# Designing a nanobody against a Bifidobacteriaceae glutaredoxin

Target, glutaredoxin from Bifidobacteriaceae (possibly one domain of it): MAKKLELFYKDDCPYCHKVMDFMDEHGISVEMCNVITDPANRERLLAVGGKGQVPCLFIDGEPLYESMDIIDFLAKEFSVDTTNGGASIGAGIGGGEAGGACSIDGDCH

Starting nanobody, numbered sequentially along the chain: QVKLEESGGGLVQAGGSLRLSCAASGSIDSIYIIGWFRQAPGKEREFVADISRRSDSTYYADSVKGRFTIYRDNYKNTVYLQMNSLKPEDTAVYYCNAFLYYDYRDYWGQGTQVTVSS

Folding the sequences together gives this model.
Amino acid sequence: MAKKLELFYKDDCPYCHKVMDFMDEHGISVEMCNVITDPANRERLLAVGGKGQVPCLFIDGEPLYESMDIIDFLAKEFSVDTTNGGASIGAGIGGGEAGGACSIDGDCH
Amino acid sequence: QVKLEESGGGLVQAGGSLRLSCAASGSIDSIYIIGWFRQAPGKEREFVADISRRSDSTYYADSVKGRFTIYRDNYKNTVYLQMNSLKPEDTAVYYCNAFLYYDYRDYWGQGTQVTVSS
């Protein structure tokens, strides 16, 4: 069965932009859930996701955080070759830096 | 590999304007996103604005919306940040940043100082 994918995001989040541009480049489309413009998305993210941070990809309702982990999942799920620069996502290059995230109420880290 | 060179910083009175430039060279075809962050002394680096290379979509931090405009010049491989109605709170080192799809890494310029006096 196909997985249900929902990306929780906000507009002023640079890590959300990384995920969104990756999807756009590779023709990936998921349900887009803006947590600032739709209070129901904010409430659901806090209730189910638990962290109050974006980007967060819900995979069949289960949260996956961190932009580079999300990109790695999407690359695998949609069979995208990410070795163009000679490095794997989330492995040796940027190891320990699983990507970044923004608090839905403020800071991006 | 990408090289980013900022310019256009300086000292300006509150209410004034500056335009920052970020010239990109090297593997620029691999850039997904290019934009600006800033860091005031003793504070964490914060997002200011970015522009998607492919879609020309622009995004702004809430603190600068309506005052700052990001845009690019395709002929010069340069991204600009027009900063109007500057406030003392805008005082920071401004860094150009590019995110590349071929290695999924961020590249940073050296920074340019912006000082807004009251």
């Amino acid at each position: 069965m196909a997985k249900k994918l929902e990306l929780f995001y906000k507009d002023d989040c640079p890590y959300c932009h990384k995920v969104m541009d990756f999807m756009d480049e590779h023709g990936i489309s998921v349900e887009m859930c803006n947590v600032i413009t739709d209070p129901a998305n904010r409430e659901r993210l806090l209730a189910v996701g638990g962290k109050g941070q974006v980007p967060c990809l819900f995979i069949d309702g289960e949260p996956l955080y961190e932009s580079m982990d999300i990109i790695d999942f999407l690359a695998k799920e949609f069979s995208v070759d990410t070795t163009n620069g000679g490095a794997s996502i989330g492995a040796g290059i940027g190891g320990g830096e699983a990507g970044g995230a923004c608090s839905i109420d403020g800071d991006c880290h | 590999q990408v090289k980013l060179e900022e310019s256009g910083g300086g000292l300006v009175q509150a209410g004034g304007s500056l335009r920052l430039s970020c010239a990109a060279s090297g593997s620029i075809d691999s850039i997904y996103i290019i934009g600006w962050f800033r860091q005031a002394p003793g504070k964490e680096r914060e997002f200011v604005a970015d522009i998607s290379r492919r879609s020309d979509s622009t995004y702004y931090a809430d603190s600068v919306k309506g005052r700052f405009t990001i845009y690019r010049d395709n002929y010069k491989n340069t991204v600009y940040l027009q900063m109007n109605s500057l406030k003392p709170e805008d005082t920071a080192v401004y860094y150009c940043n590019a995110f590349l799809y071929y290695d999924y890494r961020d590249y940073w310029g050296q920074g340019t100082q912006v000082t807004v006096s009251s």

The complexes described here are computer models, and every binding outcome is predicted from them rather than measured.

## Tyr59 to Asn

The binder's Tyr59, in CDR2, rests against the target's Asp11 and His17. Swapping it for Asn sharply reduces predicted binding, and the variant has no reliable docked pose. A short amide probably cannot supply the reach and broad surface of the aromatic ring. The starting sequence remains the best design so far.

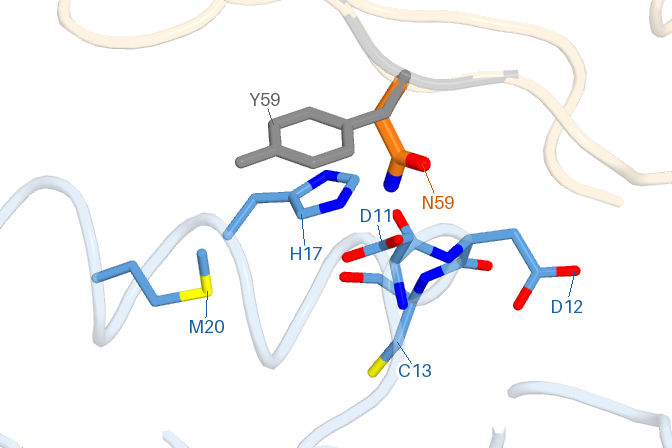
Tyr59 to Asn, overlaid on the earlier pose near Asp11, His17 and Met20, with the old side chain gray, the new one orange and target residues blue. Only one of the repeated predictions is pictured each time, with dashes for its possible hydrogen bonds; the text counts only contacts that most of the models share.

## Asp50 to Asn

Asp50, also in CDR2, lies against the target's His17 and hydrogen-bonds to it. With Asn here, the design falls far behind in the prediction, and its placement on the target becomes uncertain. Asn is nearly the same size as Asp but neutral, which suggests that the histidine favors a charged carboxylate as its partner. Asp50 stays.

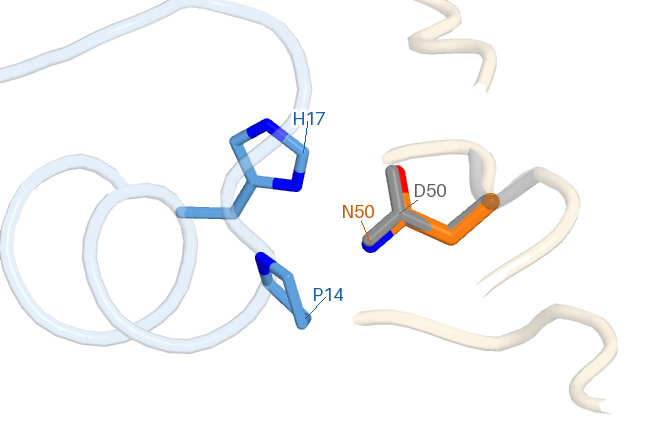
Asp50 to Asn, overlaid on the earlier pose beside the target's Pro14 and His17.

## Arg54 to Tyr

In the same loop, Arg54 leans on the target's Glu25 and forms a salt bridge with it. The Tyr variant ranks worse and yields no trustworthy pose. The likely cost is the positive charge, which suits this acidic part of the target, so Arg is kept.

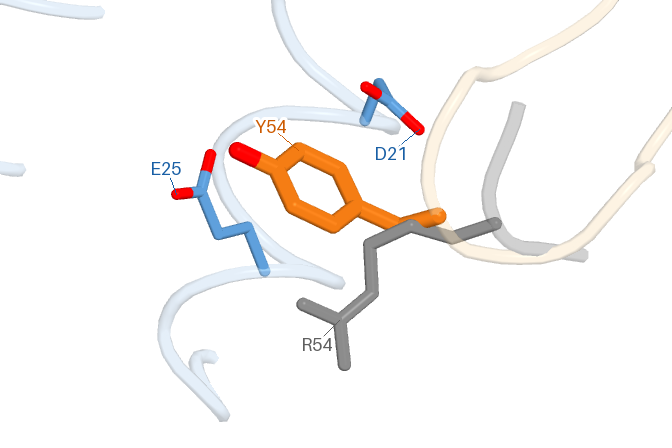
Arg54 to Tyr, with the target's Asp21 and Glu25.

## Asp106 to Tyr

The binder's Asp106, in CDR3, makes a salt bridge with the target's Lys18. A swap to Tyr is expected to hurt badly, and the model cannot place the variant with confidence. Either the lost charge or the added bulk could be responsible. The swap is dropped.

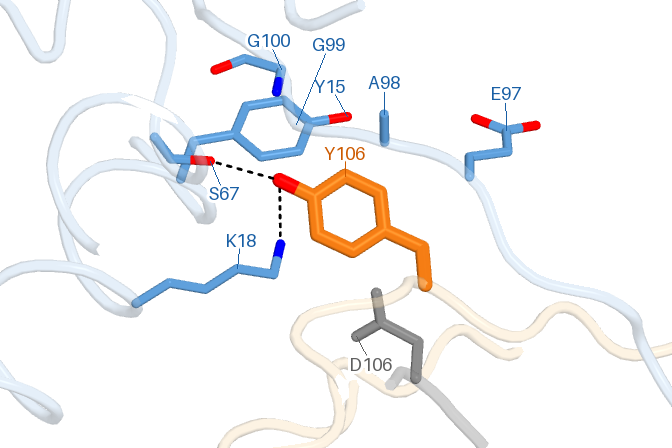
Asp106 to Tyr, with nearby target residues including Tyr15, Lys18 and Glu97.

## Tyr32 to Trp

Tyr32, in CDR1, sits against the target's Asp21 and Glu25. Enlarging it to Trp leaves predicted binding essentially unchanged. The pose shifts, the new ring meets the target's Asp21 and Phe22, and the binder's Asp50 loses its packing against His17. Any gain from the larger ring may be offset by that rearrangement, and the swap is not adopted.

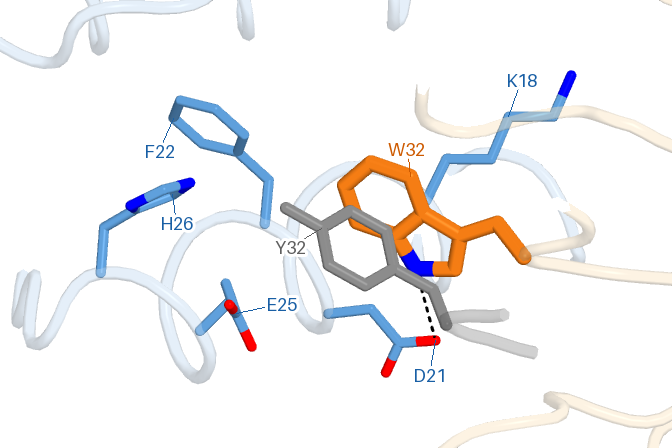
Tyr32 to Trp, among target residues including Asp21, Phe22 and Glu25.

## Asp106 to Asn

This variant replaces the binder's Asp106, the salt-bridge partner of the target's Lys18, with a neutral amide of similar shape. The modelled interaction gets much weaker, with no dependable pose. Since Asn adds almost no bulk, the missing negative charge is the simplest explanation for both this result and the Tyr one. Asp106 is retained.

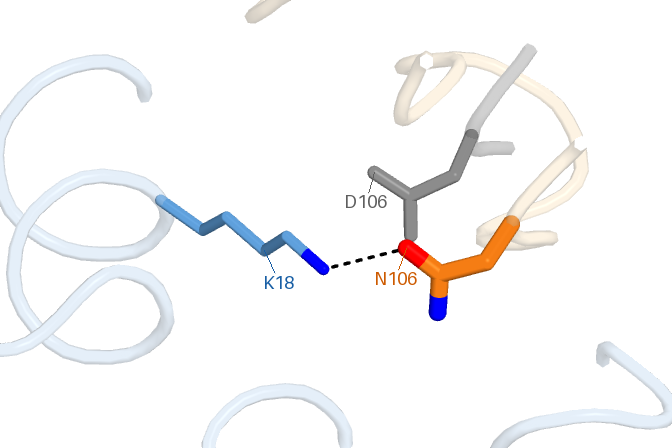
Asp106 to Asn, beside the target's Lys18.

## Tyr102 to Leu

Tyr102, in CDR3, only grazes the target's Asn84, Gly85 and Gly86. With Leu in its place, the design ranks about level with the start. The pose moves, Leu settles against Asn84, and the binder's Arg54 gains a hydrogen bond to the backbone of the target's Glu25. These additions bring no predicted benefit, and the starting sequence is still the best design so far.

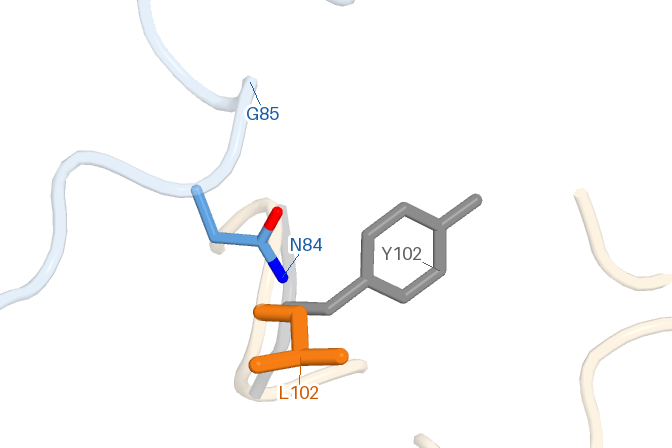
Tyr102 to Leu, next to the target's Asn84 and Gly85.

## Ser57 to Lys

Ser57, in CDR2, has no lasting contact with the target. Swapping it for Lys improves predicted binding. The longer side chain reaches the target's Asp24 and forms a salt bridge, so the gain plausibly comes from bringing positive charge to an acidic patch that Ser leaves unused. This variant becomes the best design so far, and Lys57 is carried forward.

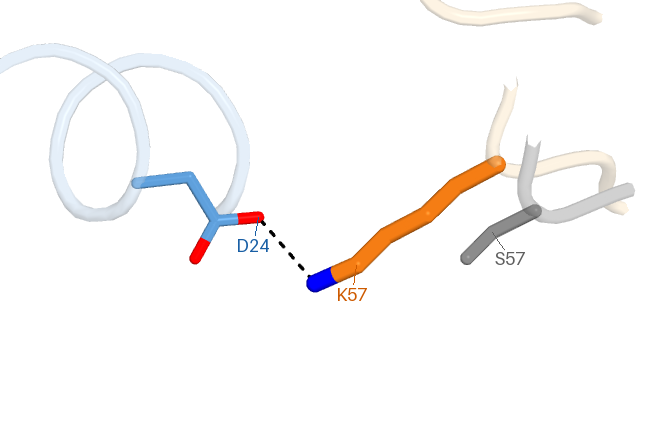
Ser57 to Lys, with the target's Asp24.

## Asp50 to Gln

The binder's Asp50, which touches and hydrogen-bonds to the target's His17, now becomes Gln. The variant ranks far worse than the Lys57 design, and no convincing pose emerges. Gln is longer than Asn but equally neutral. Neither amide substitutes for Asp, which again points to the carboxylate, and the swap is discarded.

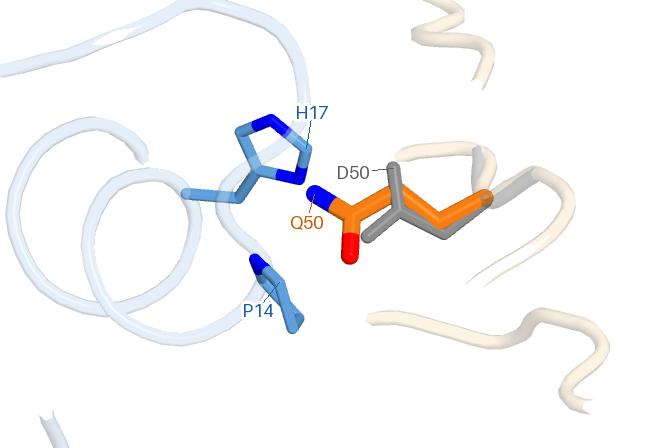
Asp50 to Gln, overlaid on the earlier pose near the target's Pro14 and His17.

## Tyr101 to Arg

At this stage Tyr101, in CDR3, makes no consistent contact with the target. The Arg variant comes out behind in the prediction. Arg101 does form a salt bridge with the target's Glu25, and the binder's Tyr32 gains contact with Asp21, but the bridge from the binder's Arg105 to the target's Glu97 disappears. Glu25 already pairs with the binder's Arg54, so another positive partner may add little. Tyr101 stays.

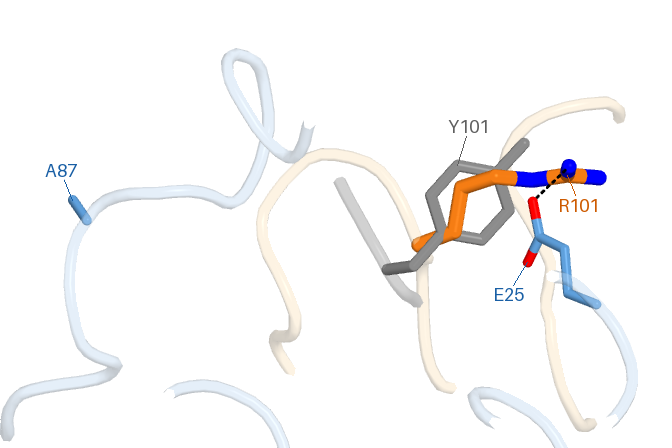
Tyr101 to Arg, with the target's Glu25 and Ala87.

## Tyr59 to His

In the best design so far, the binder's Tyr59 spans the target's Asp11, His17 and Met20. Swapping it for His reduces predicted binding. The smaller ring keeps only His17. Elsewhere, the binder's Phe99 picks up the target's Ala98, while the binder's Arg54 loses its packing on Glu25 and Arg105 its bridge to Glu97. Together with the Asn result, this suggests that the site needs the full reach of Tyr, which is kept.

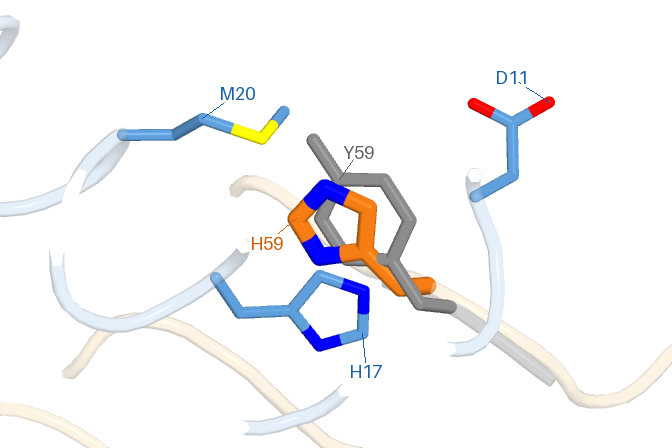
Tyr59 to His, with the target's Asp11, His17 and Met20.

## Tyr32 to Ala

The binder's Tyr32, now lying against the target's Phe22 and Glu25, is cut back to Ala. The modelled interaction gets stronger. Ala32 only brushes the target's Asp21, but the binder's Tyr101 now packs against and hydrogen-bonds to that residue, and its backbone bonds to the target's Asn84. The bridge from the binder's Arg105 to Glu97 is lost, so it appears dispensable.

Removing the ring may let CDR3 settle closer to the target, an opening that Trp would not provide. The variant with Ala32 and Lys57 becomes the best design so far.

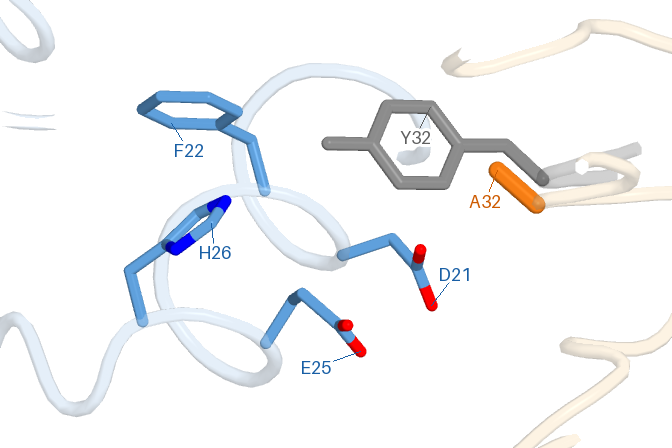
Tyr32 to Ala, near the target's Asp21, Phe22, Glu25 and His26.

## Tyr102 to Gly

The binder's Tyr102 has only glancing contact with the target's Asn84 and Ala87. Removing its side chain makes no real difference to predicted binding. Gly102 still skims Asn84, although the backbone hydrogen bond from the binder's Tyr101 to that residue is gone. With Tyr, Leu and Gly all faring alike, this side chain seems to contribute little. The swap is not carried forward.

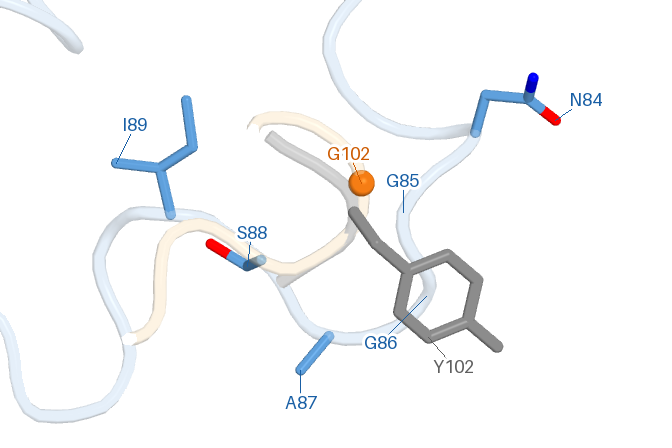
Tyr102 to Gly, along the target stretch from Asn84 to Ile89.

## Arg54 to Tyr, alongside Ala32 and Lys57

The binder's Arg54 still lies against the target's Glu25 in a salt bridge. Swapping it for Tyr in this background is expected to hurt. This time there is a pose to inspect: the ring rests on the target's Asp24 and Glu25, and the binder's Tyr104 loses contact with Phe22. Packing against acidic residues apparently does not replace pairing with their charge, so Arg54 remains.

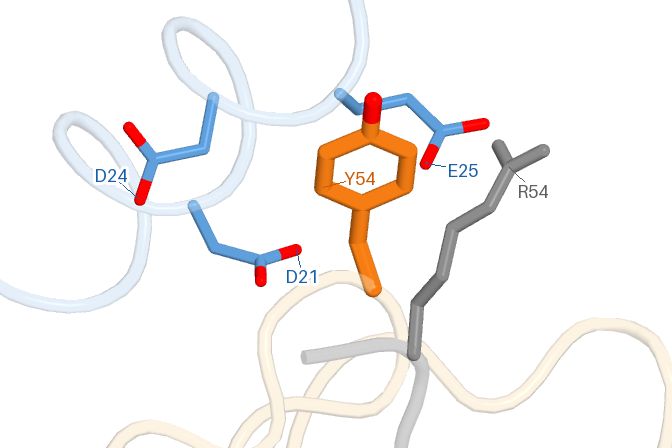
Arg54 to Tyr, with the target's Asp21, Asp24 and Glu25.

## Phe99 to Leu

Phe99, in CDR3, nestles against the target's Lys18 and Met68. The Leu variant ranks worse. The pose shifts, and Leu touches the target's Pro14, Tyr15 and Lys18 but not Met68.

The binder gains contacts from Phe37 to the target's Cys108, from the Leu100 backbone to Lys18 and from Tyr101 to Glu25. However, its Ile33 comes away from the target's Asp21, and its Tyr59 from Asp11 and Met20. The Phe ring probably helps hold the whole binder in register, and it is kept.

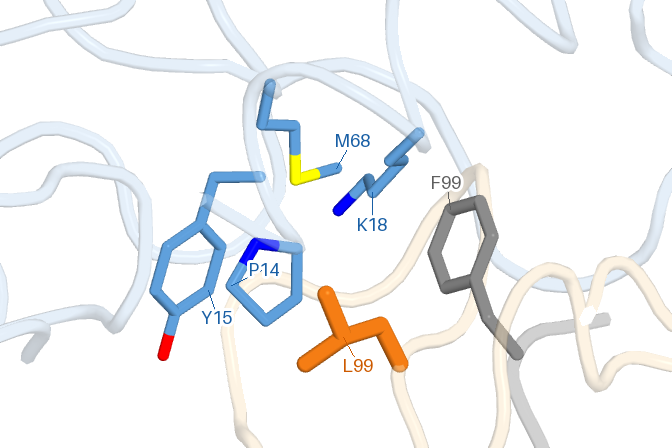
Phe99 to Leu, among the target's Pro14, Tyr15, Lys18 and Met68.

## Tyr101 to Thr

The binder's Tyr101 now lies across the target's Asp21, Phe22 and Glu25. It hydrogen-bonds to Asp21 and to the backbone of Asp21 and Phe22, while its own backbone bonds to Asn84. With Thr here, predicted binding is about the same.

Thr only grazes Asn84, and the binder's Tyr104 loses the target's Ile71. The contacts do not explain why so much can be lost at no cost, and the result cautions against crediting the Ala32 gain to the Tyr101 ring. The best design so far keeps Tyr.

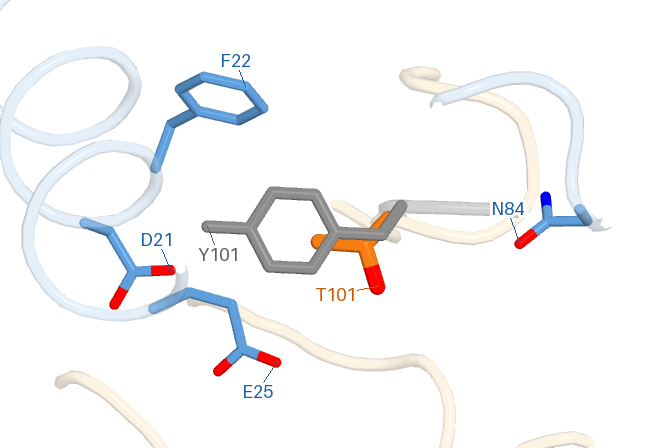
Tyr101 to Thr, with the target's Asp21, Phe22, Glu25 and Asn84.

## Asp103 to Ala

Asp103, in CDR3, has no persistent contact with the target. Swapping it for Ala weakens the modelled interaction. Ala makes no steady contact either, but the pose shifts, and the binder's Tyr101 loses its packing on the target's Asp21 and its bonds to the backbone of Asp21 and Phe22. Those losses are tolerated with Thr101, so a broader role for Asp103 in shaping the loop seems more likely. Asp103 stays.

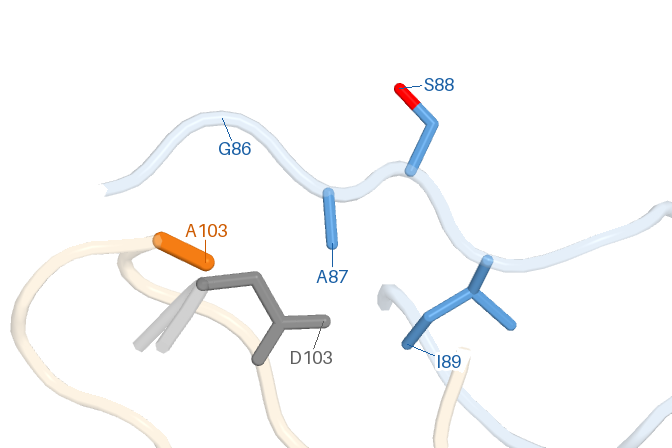
Asp103 to Ala, near the target's Gly86, Ala87, Ser88 and Ile89.

## Ile33 to Leu

Ile33, in CDR1, fits against the target's His17, Lys18 and Asp21. The Leu variant comes out even in the prediction. It touches the same residues, which suggests that an aliphatic side chain of this size serves regardless of where it branches. Ile is retained.

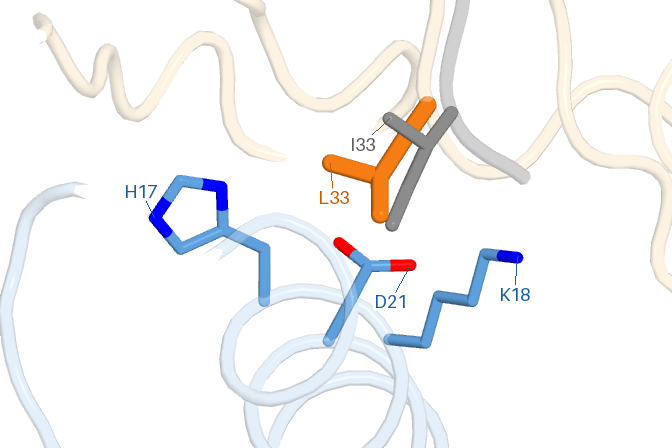
Ile33 to Leu, against the target's His17, Lys18 and Asp21.

## Lys57 to Tyr

In the model of the best design so far, the binder's Lys57 no longer holds a steady contact with the target's Asp24 or any other target residue. Replacing it with Tyr reduces predicted binding. Tyr finds no stable partner either, and the binder's Tyr104 loses the target's Phe22. Lys outranks both Ser and Tyr, so positive charge near the acidic patch may help even without a fixed salt bridge. Lys57 is kept.

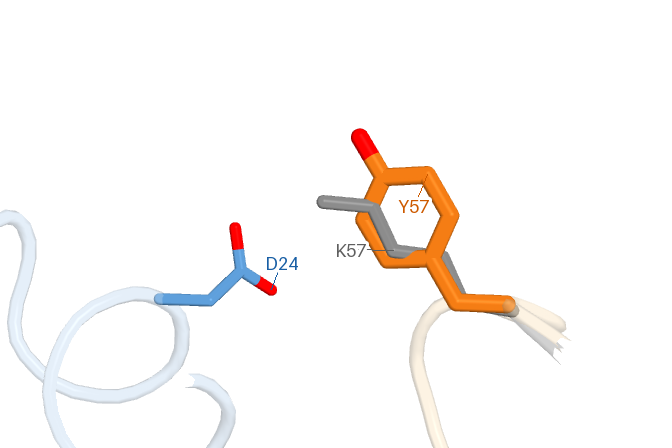
Lys57 to Tyr, near the target's Asp24.

## The final design

The best design overall combines Tyr32 to Ala with Ser57 to Lys. It ranks far better than the start in the prediction, though its modelled interface is only moderately confident.

Final sequence: QVKLEESGGGLVQAGGSLRLSCAASGSIDSIAIIGWFRQAPGKEREFVADISRRSDKTYYADSVKGRFTIYRDNYKNTVYLQMNSLKPEDTAVYYCNAFLYYDYRDYWGQGTQVTVSS

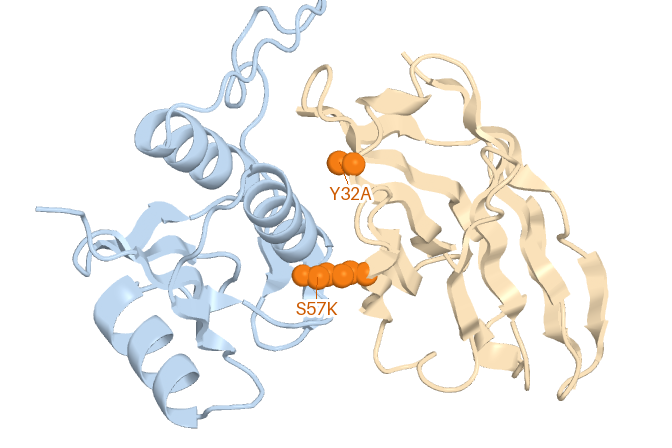
The final complex, with the target pale blue, the binder pale orange and the changed side chains, Ala32 and Lys57, as orange spheres.

## What this target wants from a binder

The predictions favor a binder that covers the target's helical surface from Pro14 to Glu25 and matches its chemistry. They depend strongly on Asp50 facing the target's His17 and Asp106 facing its Lys18, where even a neutral amide is very costly. Near the target's acidic Asp24 and Glu25, they prefer positive side chains at binder positions 54 and 57.

Aromatic rings are favored at binder position 59, where Tyr spans the target's Asp11, His17 and Met20, and at 99, where Phe meets Lys18 and Met68. Position 33 accepts Ile or Leu, position 32 does best with the small Ala, and position 102 is permissive. The binder's Phe37, Phe47, Ser52 and Tyr104 also contact the target, but no variant tests them.

The models argue against neutralizing the paired charges, shrinking the rings at 59 and 99, or placing Arg at 101. They also favor keeping Asp103, which appears to support the interface without steadily touching the target.